# Shaping a minibinder against the antitoxin HicB

The target, bacterial antitoxin HicB: MLDYRGYHAKVEYRPDDTLLFGRVLDLGDTVVFEAERAADIQAAFQGAVDDYLDFCAEIGKDPDRPFSGRFNVRLTPDLHRAAAVAAEAGSESLNHFVRTAVAHEVERRSVAA

The starting minibinder, 65 residues long: EEAERRRRFELFVERYLGYVEQLKALARRTGEYAKARRLVARTLARLRAVAERYNGEVDYSGTEV

A model of the two together, with the target as the first chain:
């Protein structure tokens, strides 16, 4: 798995190909690249990501990011305390409590349509 | 095999035509038409190179700024 600046890609090769082909994964925008040799793959990948980010900066677009499953959440102190208390009452970690709550809210919104 | 080569070509086309659409939107939003035209020209040069490498056809209608 190739990784750079929070992006990851996979590379494809076929016997008849003259080039290796790569695609950045888990991204709504399309970022793809090619390399002639395996030794060139990392540079091609990093170049494609840098070009994408430079393009976004030039046009004022917030770049798409892959979903790592990790992010920072800022809660009010009171809400943070209430969540910790609720998680403890249910004998679960705060992280698990929050994950379950997000899953419920996502499901609620998909069914409400 | 030819389907996979065509799929890879279409992904490059999607990348660069997607950039062109965003540059057209930039021009409308900011009025910076000369900047948008320059960036579109650079983007289309890259797309033409891909089209030649894949011996593929691209619909360039709608790429003017």
């Amino acid at each position: 798995m190739l990784d750079y600046r929070g992006y990851h890609a996979k590379v494809e090769y076929r016997p008849d190909d003259t080039l290796l082909f790569g695609r950045v994964l888990d991204l709504g925008d399309t970022v793809v690249f090619e390399a002639e040799r395996a030794a060139d793959i990392q540079a091609a990948f990093q170049g494609a990501v840098d070009d994408y980010l430079d393009f976004c900066a030039e046009i004022g677009k917030d770049p798409d990011r892959p979903f790592s499953g990790r992010f920072n959440v800022r809660l009010t102190p009171d809400l943070h305390r209430a969540a910790a208390v609720a998680a403890e009452a249910g004998s679960e970690s705060l992280n698990h409590f929050v994950r379950t709550a997000v899953a419920h809210e996502v499901e609620r919104r998909s069914v409400a349509a | 095999e030819e389907a996979e080569r065509r799929r890879r070509f279409e992904l490059f086309v999607e990348r660069y035509l997607g950039y062109v659409e965003q540059l057209k939107a930039l021009a409308r939003r900011t009025g910076e038409y000369a900047k948008a035209r320059r960036l579109v020209a650079r983007t289309l040069a890259r797309l033409r190179a891909v089209a030649e490498r894949y011996n593929g056809e691209v619909d360039y209608s709608g790429t003017e700024v």

The site on HicB has two parts. A sheet presents Phe21 and Val32 among polar residues such as Thr30 and Glu34, and a neighbouring helix presents Asp51, Phe55, Glu58 and Ile59. The binder lays its first helix across both, while its second helix adds mostly polar contacts.

All structures and binding outcomes here are model predictions, and experiments might show something different. Each step edits the best design so far, called the parent, and is compared with it.

## Around the target's Glu34 and Asp51

Step 1 makes p.Arg53Lys in the binder's second helix, and computed binding stays about level. Lysine keeps the salt bridge to target Glu34 and also packs against it, while binder Tyr54 stops doing so. Either positive side chain seems to serve, and the parent is retained.

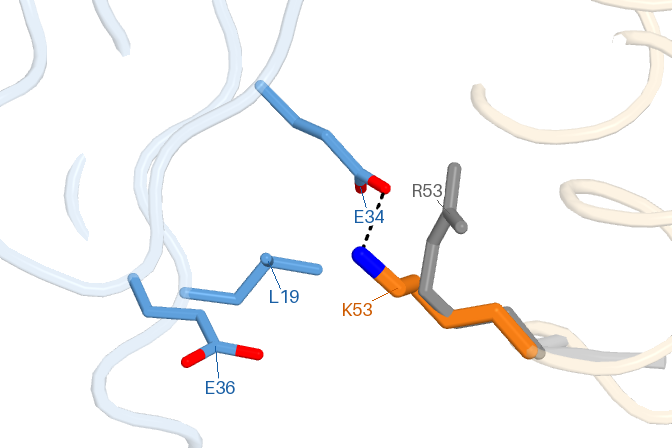
The p.Arg53Lys edit, with the old side chain in gray, the new one in orange, and target Leu19, Glu34 and Glu36 in blue. The close-ups each come from a single predicted structure, whose polar contacts are dashed; the text follows the consensus of the predictions, so the two can differ.

With p.Tyr19Arg in the first helix, step 2 comes out ahead in the prediction. Tyrosine lies against target Tyr52 and Phe55. Arginine gives up Tyr52, stays on Phe55 and forms a salt bridge with target Asp51. Its long stem and charged tip probably suit a spot where a ring adjoins an acid. The edit is carried forward.

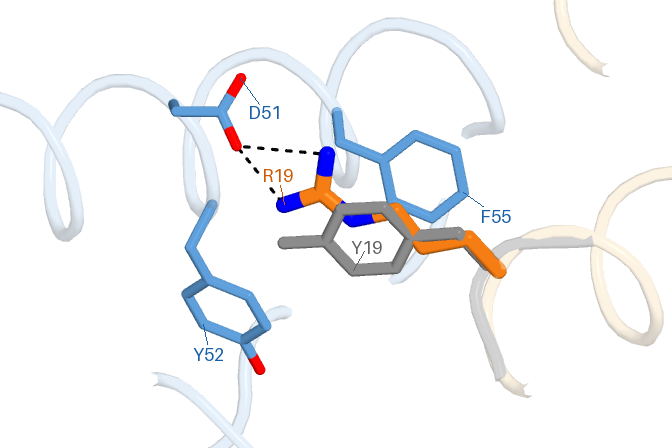
The p.Tyr19Arg edit beside target Asp51, Tyr52 and Phe55.

Step 3 introduces p.Phe12Trp, and computed binding goes up. Both rings reach from the first helix onto target Phe21, Val32, Phe33 and Glu34. Tryptophan also has a ring NH, which donates a hydrogen bond to Glu34 and plausibly accounts for the gain. This variant becomes the parent.

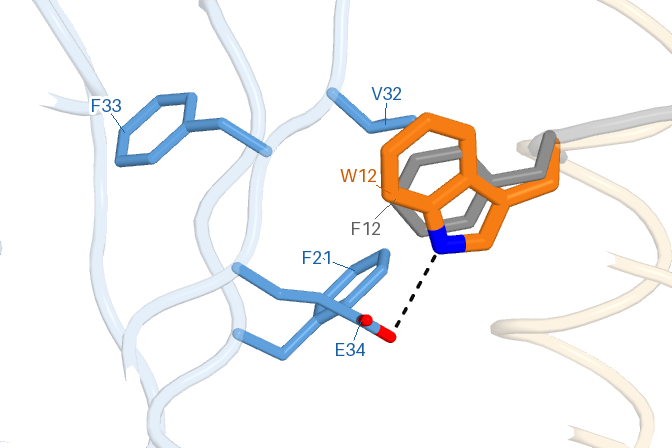
The p.Phe12Trp edit with target Phe21, Val32, Phe33 and Glu34.

## Along the binder's first helix

Step 4, p.Arg15Tyr, falls far behind in the prediction. Arginine hydrogen-bonds to the backbone of target Val32 and pairs with target Asp51. Tyrosine packs along target Thr30, Val31 and Val32 and hydrogen-bonds to Asp51, but the backbone bond disappears, and binder Leu11 loses some packing. The rigid ring may fit poorly against this strand. The edit is dropped.

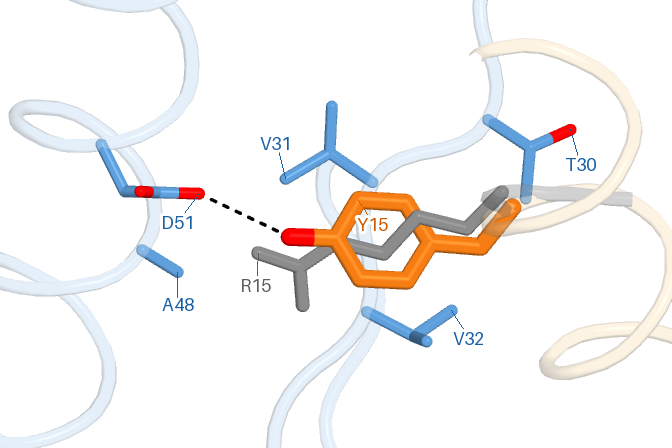
The p.Arg15Tyr edit among target Thr30, Val31, Val32 and Asp51.

Step 5 combines p.Leu11Gln/p.Arg19Met/p.Leu23Tyr, and computed binding goes down sharply. In the parent, Leu11 sits on the target's sheet, Arg19 pairs with target Asp51, and Leu23 touches target Phe55. The variant cannot be placed reliably on HicB, so its contacts are unknown and no single edit can be blamed. None is kept.

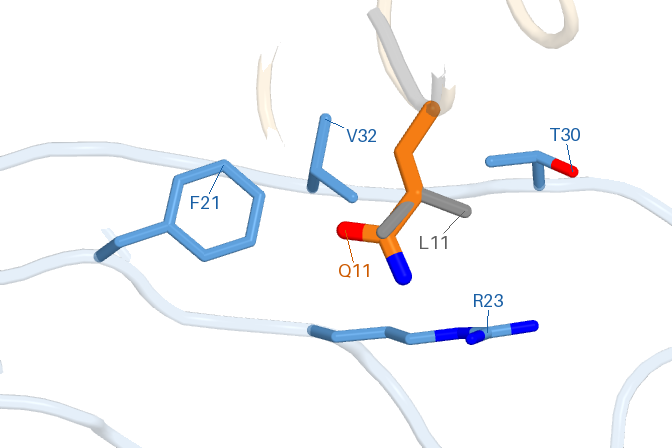
The p.Leu11Gln edit, laid onto the parent's pose, near target Phe21, Arg23, Thr30 and Val32.

In step 6, p.Leu26Gly comes out far behind in the prediction. Leucine rests on target Ile59, whereas the glycine variant has no dependable bound arrangement. Glycine removes the hydrophobic side chain and tends to destabilize helices, and either effect could contribute. The parent stands.

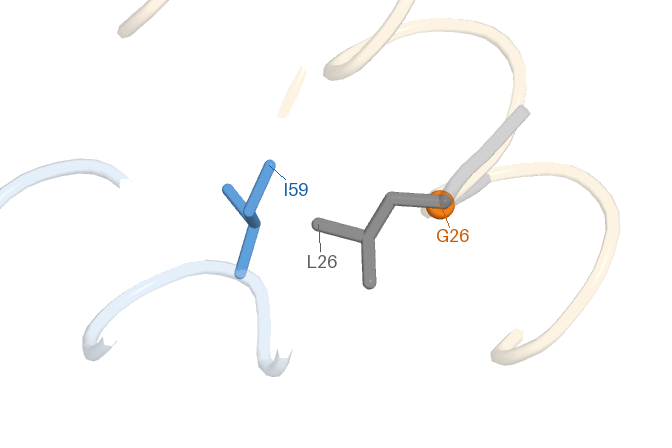
The p.Leu26Gly edit opposite target Ile59.

Step 7 makes p.Gln22Met, and computed binding goes down a long way. Glutamine hydrogen-bonds to target Asp29 and lies against Phe55, Ile59 and Lys61. Methionine touches target Asp29, Tyr52, Phe55 and Lys61 without that bond. The whole binder shifts, and its Arg8 leaves target Phe21. A nonpolar side chain may be ill suited between these charged neighbours, and the edit is discarded.

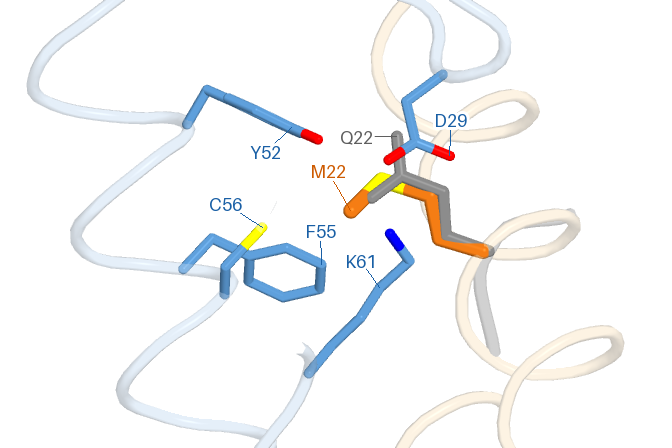
The p.Gln22Met edit, with the parent laid onto the new pose, near target Asp29, Tyr52, Phe55 and Lys61.

Step 8, p.Leu26Phe, comes out ahead in the prediction. Like leucine, phenylalanine meets target Ile59, and binder Lys35 now packs against target Glu58. Taken with the glycine result, this suggests that hydrophobic bulk helps cover the end of the target's helix. Phe26 joins the parent.

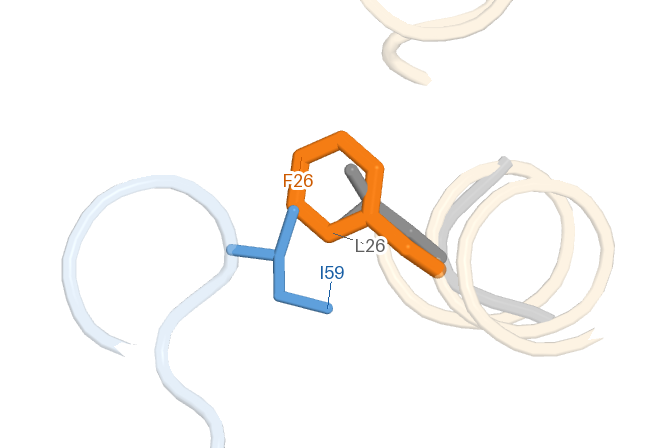
The p.Leu26Phe edit opposite target Ile59.

## Near the target's Thr30 and Val32

With p.Leu11Ile/p.Glu14Ala/p.Arg42Lys in step 9, computed binding goes down steeply. Isoleucine keeps target Phe21 and Val32 but loses Arg23, and alanine gives up the glutamate's hydrogen bond and packing with target Thr30. Binder Arg42 only grazes target Glu58, and lysine finds no lasting partner. Binder Gln22 also loses its bond to target Asp29. Losing the hold on Thr30 is a plausible cause, but the edits are not separated. All are dropped.

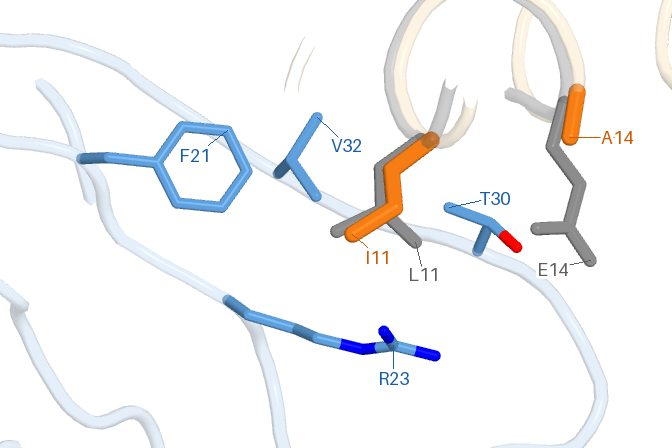
The p.Leu11Ile/p.Glu14Ala edits with target Phe21, Arg23, Thr30 and Val32.

Step 10 brings p.Arg15Gln, and computed binding goes up. Glutamine preserves the packing on target Thr30 and the bond to the Val32 backbone, while giving up the salt bridge to Asp51. That bridge may be dispensable because binder Arg19 and Arg46 also engage the acid, though the contacts do not explain the gain itself. The edit is kept.

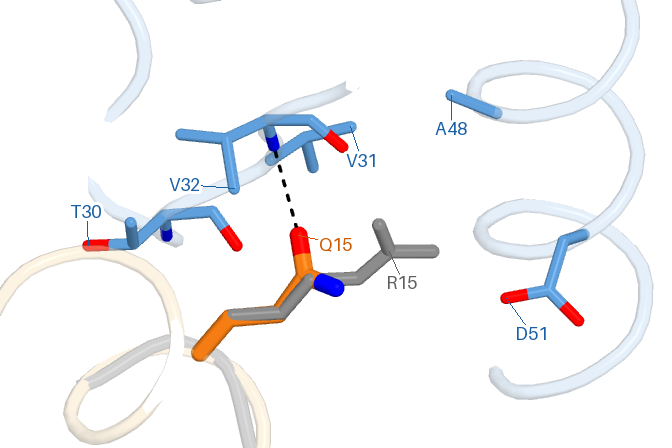
The p.Arg15Gln edit among target Thr30, Val31, Val32 and Asp51.

## The rim and the binder's second helix

Step 11, p.Leu23Ile/p.Arg28Glu/p.Tyr60Phe, roughly ties with the parent in the prediction. Isoleucine touches target Phe55 as leucine does, and binder positions 28 and 60 have no persistent contact with HicB before or after. The parent stays as it is.

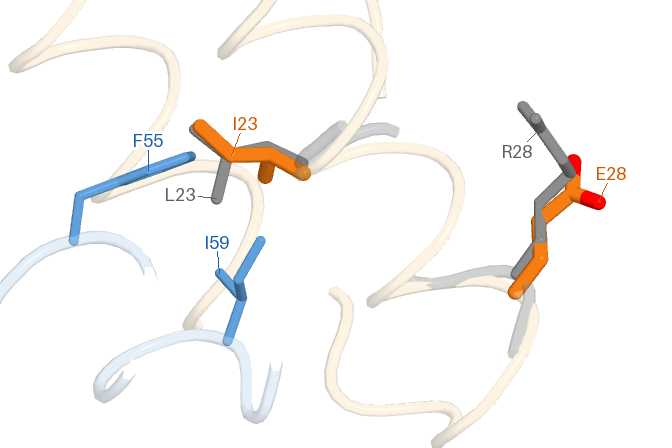
The p.Leu23Ile/p.Arg28Glu edits, shown with target Phe55 and Ile59.

In step 12, p.Glu4Gln near the binder's N terminus leaves computed binding about the same. Glutamate pairs with target Arg14 but also sits near the like-charged target Glu12. Glutamine engages neither, and binder Arg7 loses its bridge to Glu12. Lost attraction and relieved repulsion may cancel. The edit is not adopted.

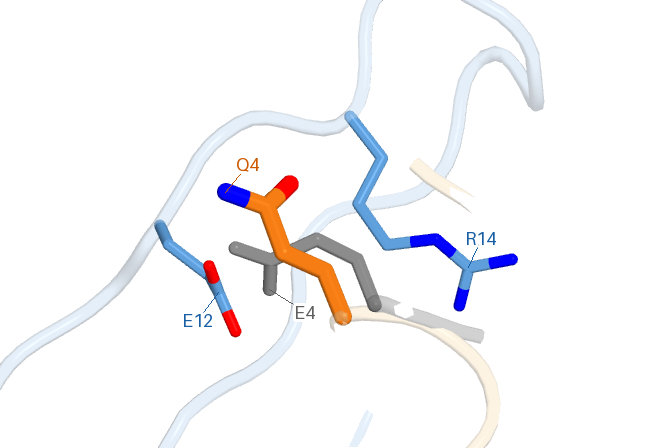
The p.Glu4Gln edit near target Glu12 and Arg14.

Step 13 makes p.Arg46Lys, with no real change in computed binding. Both side chains reach from the second helix to form a salt bridge with target Asp51, so the shape of the positive group seems to matter little. The parent keeps arginine.

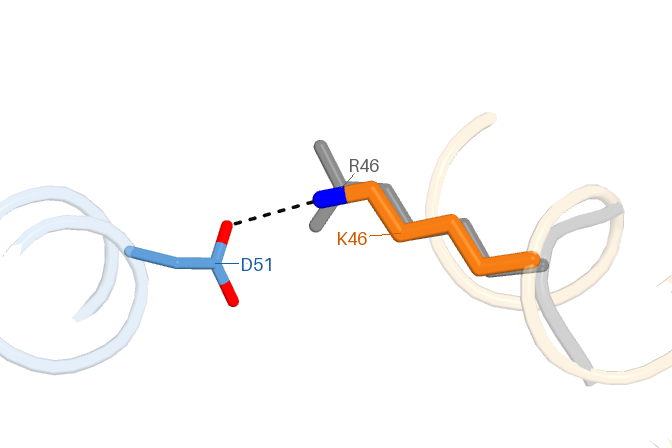
The p.Arg46Lys edit beside target Asp51.

Step 14, p.Leu39Val, comes out about even in the prediction. Leucine only brushes target Glu58 and Ile59, and valine is just as lightly engaged with Phe55 and Glu58. There is apparently little packing to lose at this second-helix position, and leucine remains.

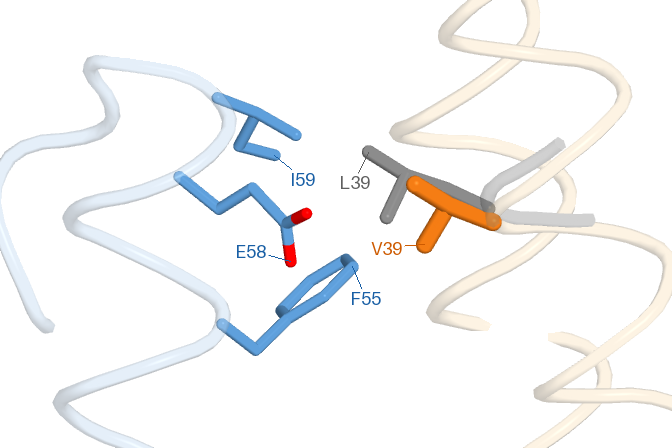
The p.Leu39Val edit with target Phe55, Glu58 and Ile59.

## The contact face of the binder's first helix

Step 15 introduces p.Gln15Tyr, and computed binding goes down heavily. Tyrosine again spreads over target Thr30, Val31 and Val32 and bonds to Asp51, at the expense of the Val32 backbone bond. Binder Arg46 also loses its bridge to Asp51. The ring thus fares badly in two different parents despite its extra packing, and glutamine stays.

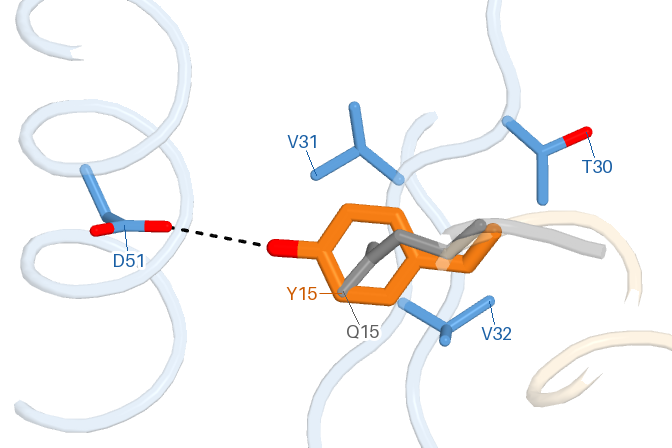
The p.Gln15Tyr edit among target Thr30, Val31, Val32 and Asp51.

With p.Gln22Asn in step 16, computed binding holds roughly steady. The shorter amide still touches target Phe55 and Lys61 but no longer bonds to Asp29. Losing that bond is therefore unlikely to explain the methionine result alone, and polarity or the shifted pose seems more relevant. The parent is unchanged.

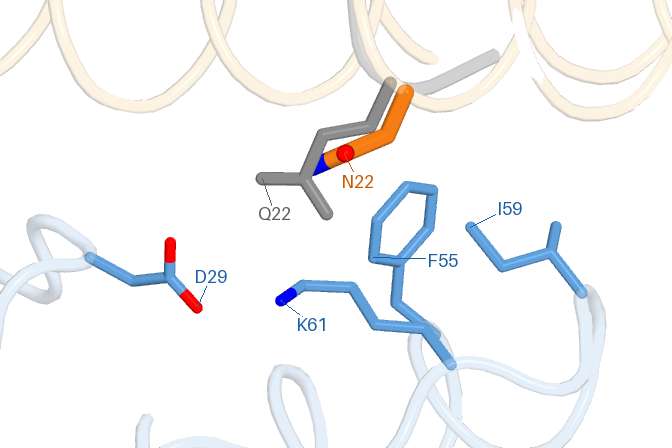
The p.Gln22Asn edit near target Asp29, Phe55, Ile59 and Lys61.

Step 17, p.Leu11Ala, is about level with the parent in the prediction. Leucine here lies against target Phe21 and Arg23, while alanine scarcely reaches the sheet. Bulk at this position appears optional, which cautions against blaming it for the losses in steps 5 and 9. Leucine is retained.

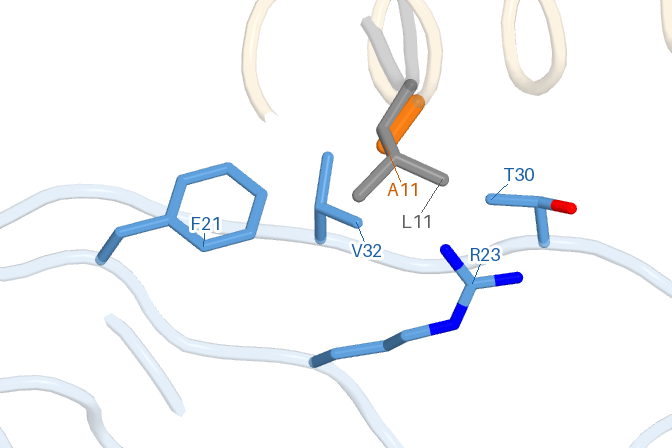
The p.Leu11Ala edit with target Phe21, Arg23, Thr30 and Val32.

In step 18, p.Gln15Ile comes out behind in the prediction. Isoleucine touches target Thr30 and Val32, but its side chain cannot make glutamine's hydrogen bond to the backbone. Among other changes, binder Trp12 leaves target Phe21 and binder Glu14 loses its bond to Thr30. As with tyrosine, the missing backbone bond is a likely cause. The edit is set aside.

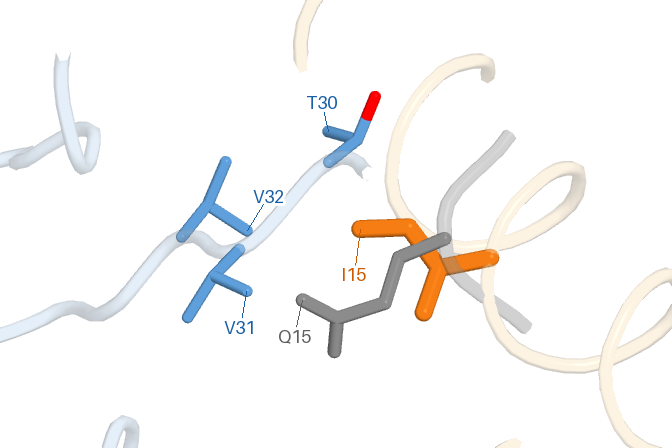
The p.Gln15Ile edit beside target Thr30, Val31 and Val32.

Step 19 combines p.Glu1Ser/p.Arg7Glu/p.Leu23Ile, and computed binding goes up. Where binder Glu1 merely skims target Arg14, Ser1 makes a backbone hydrogen bond to target Asp16. Binder position 7 loses its bridge to target Glu12, Ile23 stays on target Phe55, and binder Leu11 regains target Val32. Since p.Leu23Ile is part of a neutral combination in step 11, the other edits may matter more, but none is isolated. All three are kept.

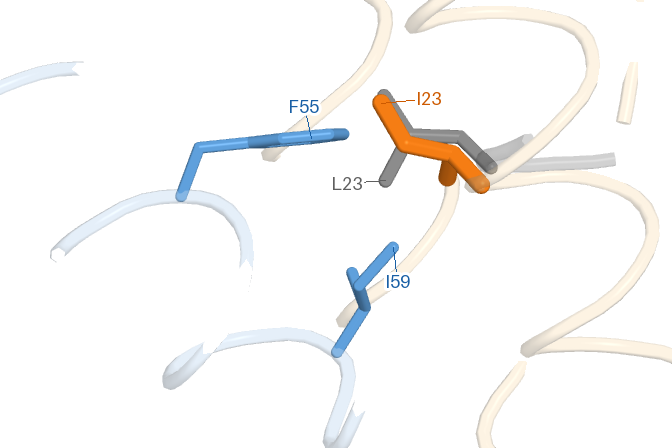
The p.Leu23Ile edit with target Phe55 and Ile59.

## The whole interface

The design from step 19 is the best overall, far ahead of the start in the prediction: SEAERRERFELWVEQYLGRVEQIKAFARRTGEYAKARRLVARTLARLRAVAERYNGEVDYSGTEV

It carries p.Glu1Ser/p.Arg7Glu/p.Phe12Trp/p.Arg15Gln/p.Tyr19Arg/p.Leu23Ile/p.Leu26Phe.

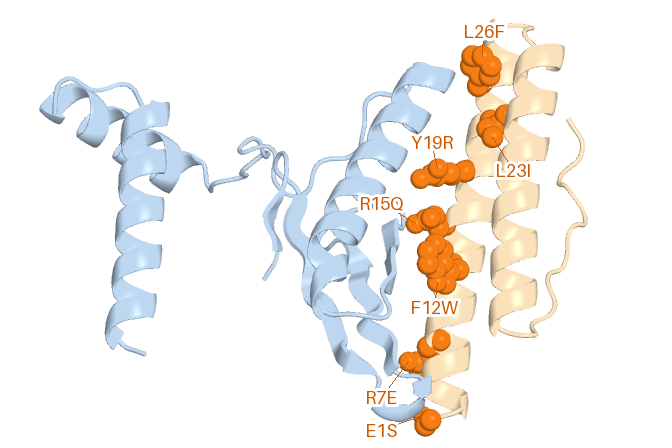
The final complex, with HicB in pale blue, the binder in pale orange, and side chains that differ from the start as orange spheres.

The predictions favor a binder whose first helix combines hydrophobic packing with well-placed polar groups. Over the sheet, they favor tryptophan at position 12, covering target Phe21 and Val32 while bonding to Glu34, and a flexible donor at 15, preferably glutamine, for the target's Val32 backbone. Along the target's helix, they favor arginine at binder position 19 for target Asp51 and Phe55, a polar amide at 22, and a large hydrophobic residue such as phenylalanine at 26 for target Ile59. Binder Glu14 may be worth preserving for its bond to target Thr30, although it is never changed alone.

There is more freedom elsewhere in the binder: lysine serves at 46 or 53, isoleucine at 23, alanine at 11, valine at 39 and glutamine at 4. The choices to avoid, as modelled, are tyrosine or isoleucine at 15, methionine at 22 and glycine at 26.